# Tuning an antibody Fv against an adenylate-forming enzyme

The target is a class I adenylate-forming enzyme family protein from Actinomycetes.

Target sequence: MGRFDEDGYLYVVDRMKDLIIRGGFNVFPRDVEDALLEHDAVAAAAVVGVPDEKSGEEVVAVVALHPGASAGGEDLVAFAQDRLARYKYPREVRIVEAIPLTSVGKTDRKAVRALVRG

Starting Fv: VH: EVQLVESGGGLMRPGGSLKLSCAASGFTFSDSEFSWVRQTPEKRLEWVAYIRYTEYFTYYADTEKGRFTISRDNAKNTLYLQLSSLKIEDTAMYYCVREDILLNDGAYWGQGTSVTVSS VL: DIKMTQSPSSMYASLGERVTFTCKASQDIDNFVSWFQQRPGKSPKTLIYRASKLDDGVPSRFSGSGSGQDYSLTISSLEYEDMGVYFCLQDFMMPLTFGGGTKLELK

The site mixes charge with exposed aromatic rings. Both antibody chains meet the target's loop residue R86; the light chain also covers F25 and Y87, while the heavy chain reaches the helix bearing V77, Q81 and D82.

Antibody residues are marked heavy or light and numbered sequentially along each chain; unmarked residues are the target's. All structures and effects here come from computation, not experiment. The baseline is the best design so far.

## 1. Heavy R52→Q and heavy Y56→N

In CDR-H2, heavy R52 lies against Y89 and R91 and hydrogen-bonds to the P90 backbone; heavy Y56 grazes E74. If we introduce both substitutions, we expect steady binding, so the baseline stays.

The pose shifts: heavy Q52 hydrogen-bonds to Y87 and the N26 backbone, and heavy N56 finds no lasting partner. Light D91 gains a salt bridge to R86 while light R50 leaves F25, so gains may offset losses.

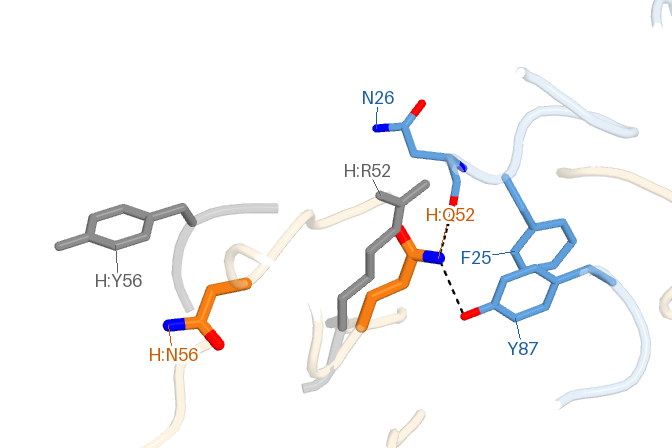
Heavy R52→Q and heavy Y56→N near F25, N26 and Y87, with old side chains gray, new ones orange and target residues blue. Here and below, any dashes link polar atoms that lie close in one sampled model; the discussion ignores those that don't recur across predictions.

## 2. Light F32→Y

Light F32, in CDR-L1, rests against F25 and Y87. This variant will presumably bind far more weakly than the baseline. No reliable pose emerges; perhaps this aromatic patch cannot accommodate the added hydroxyl.

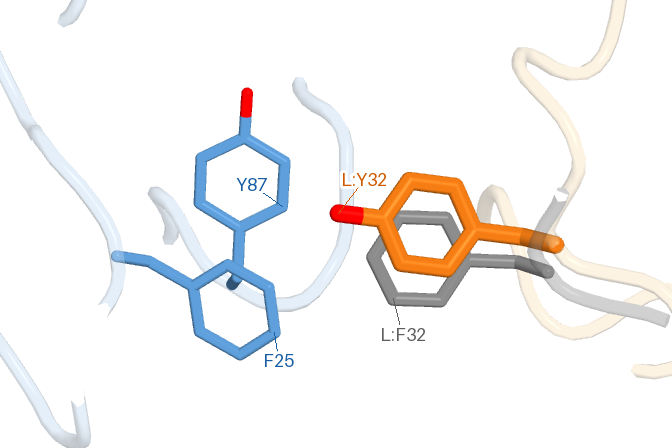
Light F32→Y beside F25 and Y87.

## 3. Heavy D31→N and heavy Y59→K

Heavy D31 (CDR-H1) brushes K54; heavy Y59 (CDR-H2) contacts Q81 and hydrogen-bonds to D82. In predicted binding, this variant is improved, and it becomes the baseline.

Heavy N31 settles against K54 with a backbone hydrogen bond, and heavy K59 forms a salt bridge with the acidic D82. Either substitution could explain the gain.

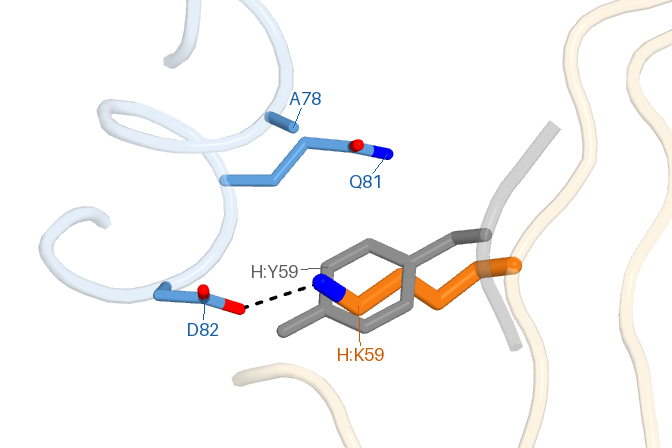
Heavy Y59→K beside A78, Q81 and D82.

## 4. Heavy Y53→F and light F32→Y

Heavy Y53 (CDR-H2) hydrogen-bonds to D52 and leans on K54; light F32 meets F25 and Y87. Carrying both substitutions, the binder is predicted to be severely impaired, with no dependable pose. The light substitution was already damaging alone, so we cannot judge the heavy one.

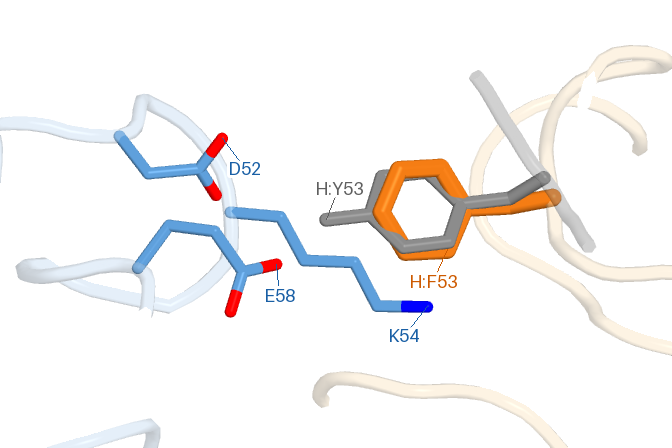
Heavy Y53→F beside D52, K54 and E58.

## 5. Heavy Y50→R and light D91→S

Heavy Y50 (CDR-H2) skims R86 and Y89, and light D91 (CDR-L3) skims R86. If we introduce this pair, we expect much looser binding. The pose is uncertain, but adding a positive charge and removing a negative one could make the surroundings inhospitable to R86.

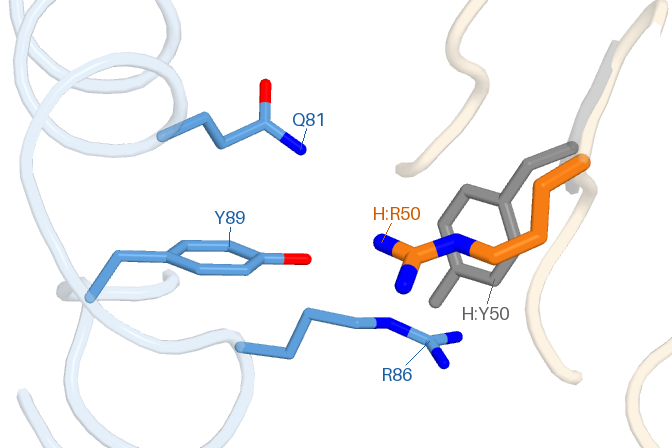
Heavy Y50→R beside Q81, R86 and Y89.

## 6. Heavy R52→Y

Heavy R52 now forms a salt bridge with E58 and touches R91, close to the like charges of R22 and R91. The variant will presumably bind on par with the baseline, which stays. Tyrosine hydrogen-bonds to E58 and still touches R91, so relieved repulsion may balance the lost salt bridge.

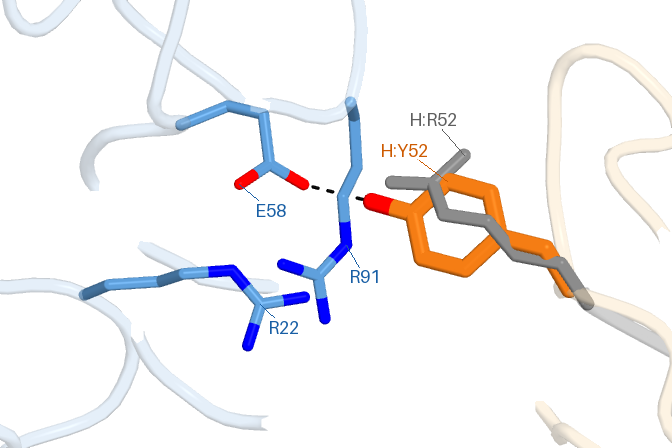
Heavy R52→Y beside R22, E58 and R91.

## 7. Heavy D100→Y

Heavy D100, in CDR-H3, forms a salt bridge with K54. Binding-wise, the variant is computed to be impaired.

Tyrosine lies against K54 but cannot complement its charge, the likely cost. Heavy Y53 also loses its packing on K54, although heavy R52 regains its bond to the P90 backbone.

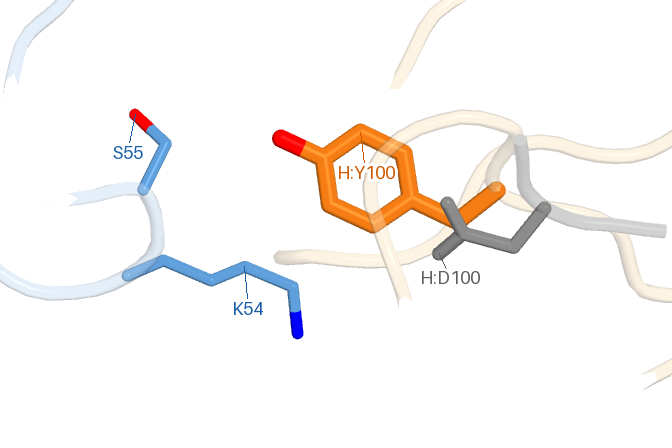
Heavy D100→Y beside K54 and S55.

## 8. Light F92→N

Light F92, in CDR-L3, covers A85 and shares a backbone-to-backbone hydrogen bond with R86. Carrying asparagine, the binder is predicted to fall far below the baseline. There is no trustworthy pose, but a small polar side chain may sacrifice packing that steadies the backbone bond.

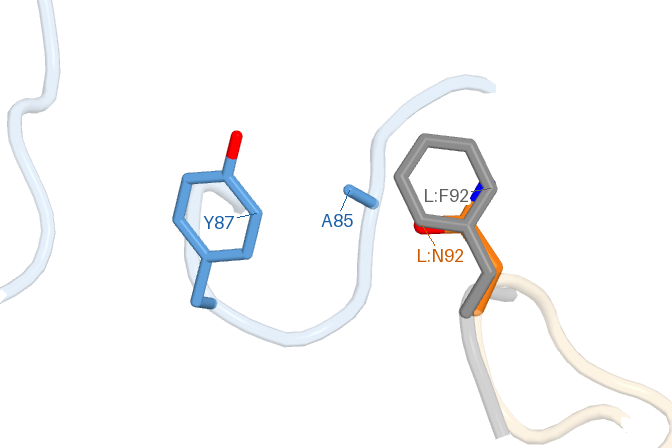
Light F92→N beside A85 and Y87.

## 9. Light M94→Y

Light M94, also in CDR-L3, rests on R86. If we introduce tyrosine, we expect tighter binding, and this becomes the baseline.

Light Y94 contacts Q81, R86 and Y89 and hydrogen-bonds to R86. A broad ring with a polar tip seems to suit this space between helix and loop.

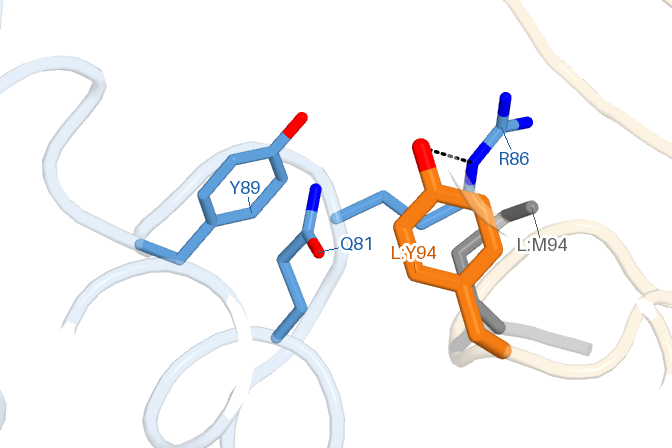
Light M94→Y beside Q81, R86 and Y89.

## 10. Heavy Y50→I and heavy I101→M

Heavy Y50 just reaches R86 and Y89, while heavy I101 (CDR-H3) presses on R86. This variant will presumably bind far more weakly than the baseline. Both substitutions could reshape the surface around R86, but without a reliable pose the cause stays open.

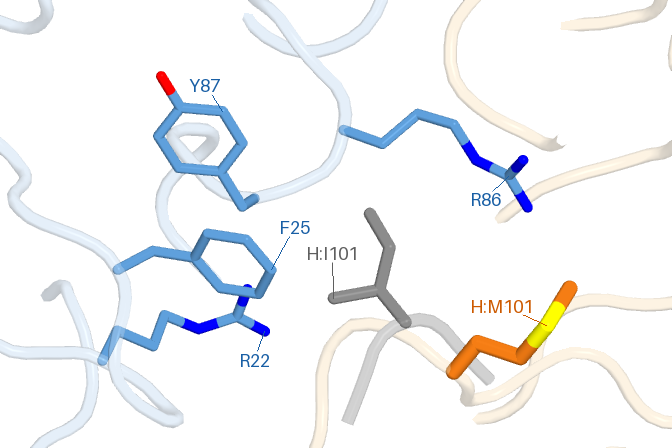
Heavy I101→M beside R22, F25, R86 and Y87.

## 11. Heavy E33→D and heavy Y53→E

Heavy E33 (CDR-H1) grazes K54, and heavy Y53 lies against it. In predicted binding, the variant is greatly impaired. No dependable pose explains why, though offering K54 another acid evidently guarantees nothing.

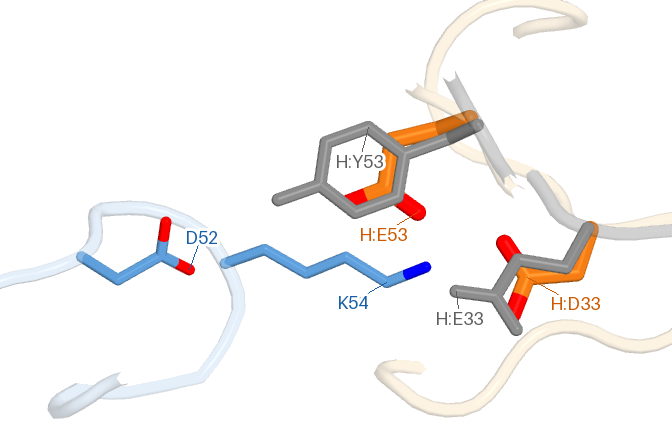
Heavy E33→D and heavy Y53→E beside D52 and K54.

## 12. Heavy F57→L

Heavy F57, in CDR-H2, sits against V77 and R91. Carrying leucine, the binder is greatly improved in predicted binding and becomes the baseline.

Heavy L57 keeps both contacts and adds Y89. New hydrogen bonds join the heavy T58 backbone to Q81, and light Y94 to Y89. The smaller, branched side chain may let its neighbours seat better.

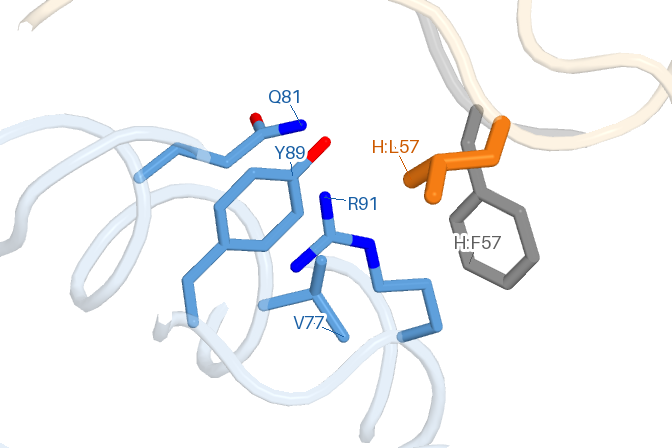
Heavy F57→L beside V77, Q81, Y89 and R91.

## 13. Light L96→Y

Light L96, in CDR-L3, flanks R86. If we introduce tyrosine, we expect looser binding.

The ring keeps that contact and adds a hydrogen bond to R86, light D91 pairs with R86, and heavy I101 reaches F25. However, heavy T58 loses Q81, heavy L102 leaves F25, and light Y94 stops packing on R86. The extra bulk probably disturbs more than it adds.

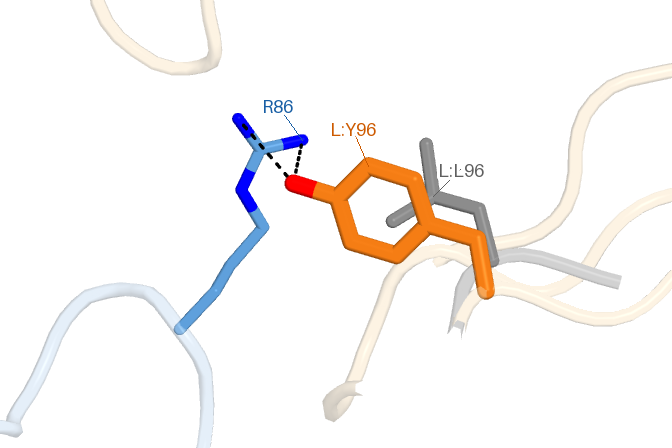
Light L96→Y beside R86.

## 14. Heavy R52→E and heavy Y53→H

Heavy R52 pairs with E58 near R22 and R91; heavy Y53 hydrogen-bonds to D52 and touches K54. The variant will presumably bind on par with the baseline, which stays.

Salt bridges link heavy E52 to R91 and heavy E33 to K54. Heavy H53 keeps K54 but loses D52, and heavy T58 loses Q81, apparently an even trade.

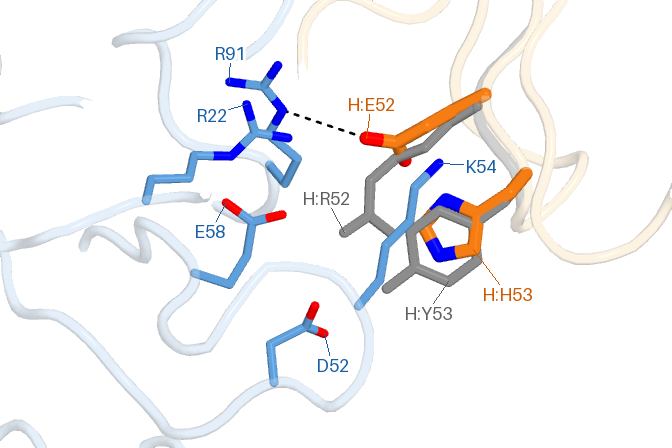
Heavy R52→E and heavy Y53→H beside D52, K54, E58 and R91.

## 15. Heavy E33→W and heavy Y50→L

Heavy E33 makes only glancing contact with K54, as heavy Y50 does with R86 and Y89. Binding-wise, the variant is computed to be severely impaired, and its pose is unresolved. One or both original residues may support the antibody's loops.

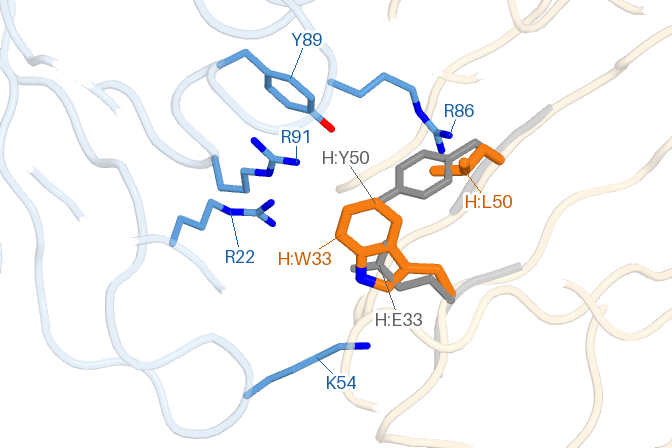
Heavy E33→W and heavy Y50→L beside K54, R86 and Y89.

## 16. Heavy L57→Y and light F32→N

Heavy L57 nestles against V77, Y89 and R91, and light F32 against F25 and Y87. Carrying both substitutions, the binder is predicted to fall far below the baseline.

Heavy Y57 has no lasting contact, light N32 scarcely reaches the two rings, and heavy T58, K59 and Y53 each lose an interaction. Gains at light D30, F92 and Y94 apparently cannot offset two disrupted patches.

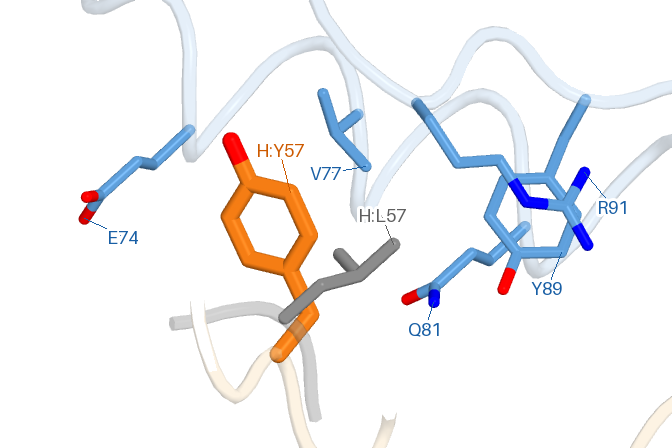
Heavy L57→Y beside V77, Q81, Y89 and R91.

## 17. Heavy S32→Y and light Y94→H

Heavy S32 (CDR-H1) brushes K54; light Y94 contacts Q81, R86 and Y89, hydrogen-bonding to the last. If we introduce both substitutions, we expect looser binding.

Heavy Y32 still only brushes K54, and light H94 keeps the packing without the hydrogen bond. K54 trades packing with heavy N31 for heavy L103, heavy L57 loses Y89, and heavy T58 loses Q81. Histidine's shorter reach may matter, but either substitution could be responsible.

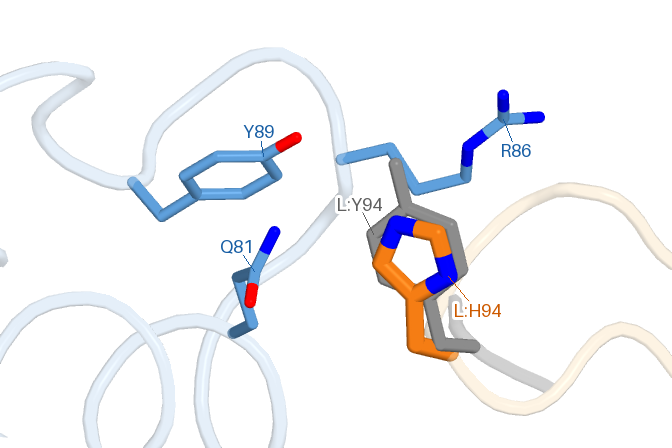
Light Y94→H beside Q81, R86 and Y89.

## What the target wants

The best design is variant 12, carrying heavy D31→N, heavy F57→L, heavy Y59→K and light M94→Y. It is predicted to bind far better than the start, with a confidently modelled interface.

Final Fv: VH: EVQLVESGGGLMRPGGSLKLSCAASGFTFSNSEFSWVRQTPEKRLEWVAYIRYTEYLTKYADTEKGRFTISRDNAKNTLYLQLSSLKIEDTAMYYCVREDILLNDGAYWGQGTSVTVSS VL: DIKMTQSPSSMYASLGERVTFTCKASQDIDNFVSWFQQRPGKSPKTLIYRASKLDDGVPSRFSGSGSGQDYSLTISSLEYEDMGVYFCLQDFMYPLTFGGGTKLELK

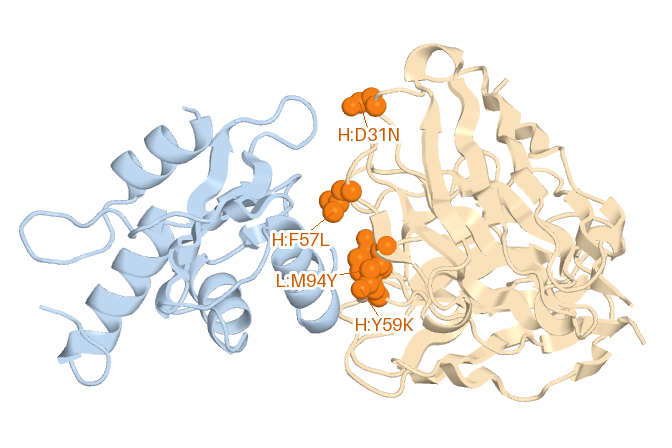
The final complex, with the target pale blue, the binder pale orange and the changed side chains as orange spheres.

The predictions favor enclosing R86 with an acid at heavy 99, aliphatic side chains at heavy 101 and light 96, and tyrosine at light 94. Around that core they favor hydrophobic packing: light F92 over A85, light F32 against F25 and Y87, and a compact leucine at heavy 57 against V77, Y89 and R91.

They also favor matching charges, with heavy D100 facing K54 and heavy K59 facing D82, though heavy K59 shares its credit with heavy N31. Heavy 52 tolerates varied chemistry without clear gain.

The predictions argue against tyrosine at light 32, light 96 or heavy 100, and against asparagine at light 92. Heavy Y50 and heavy E33 are best left alone despite their faint contacts: every variant changing either is predicted to bind far worse, although neither is ever changed by itself.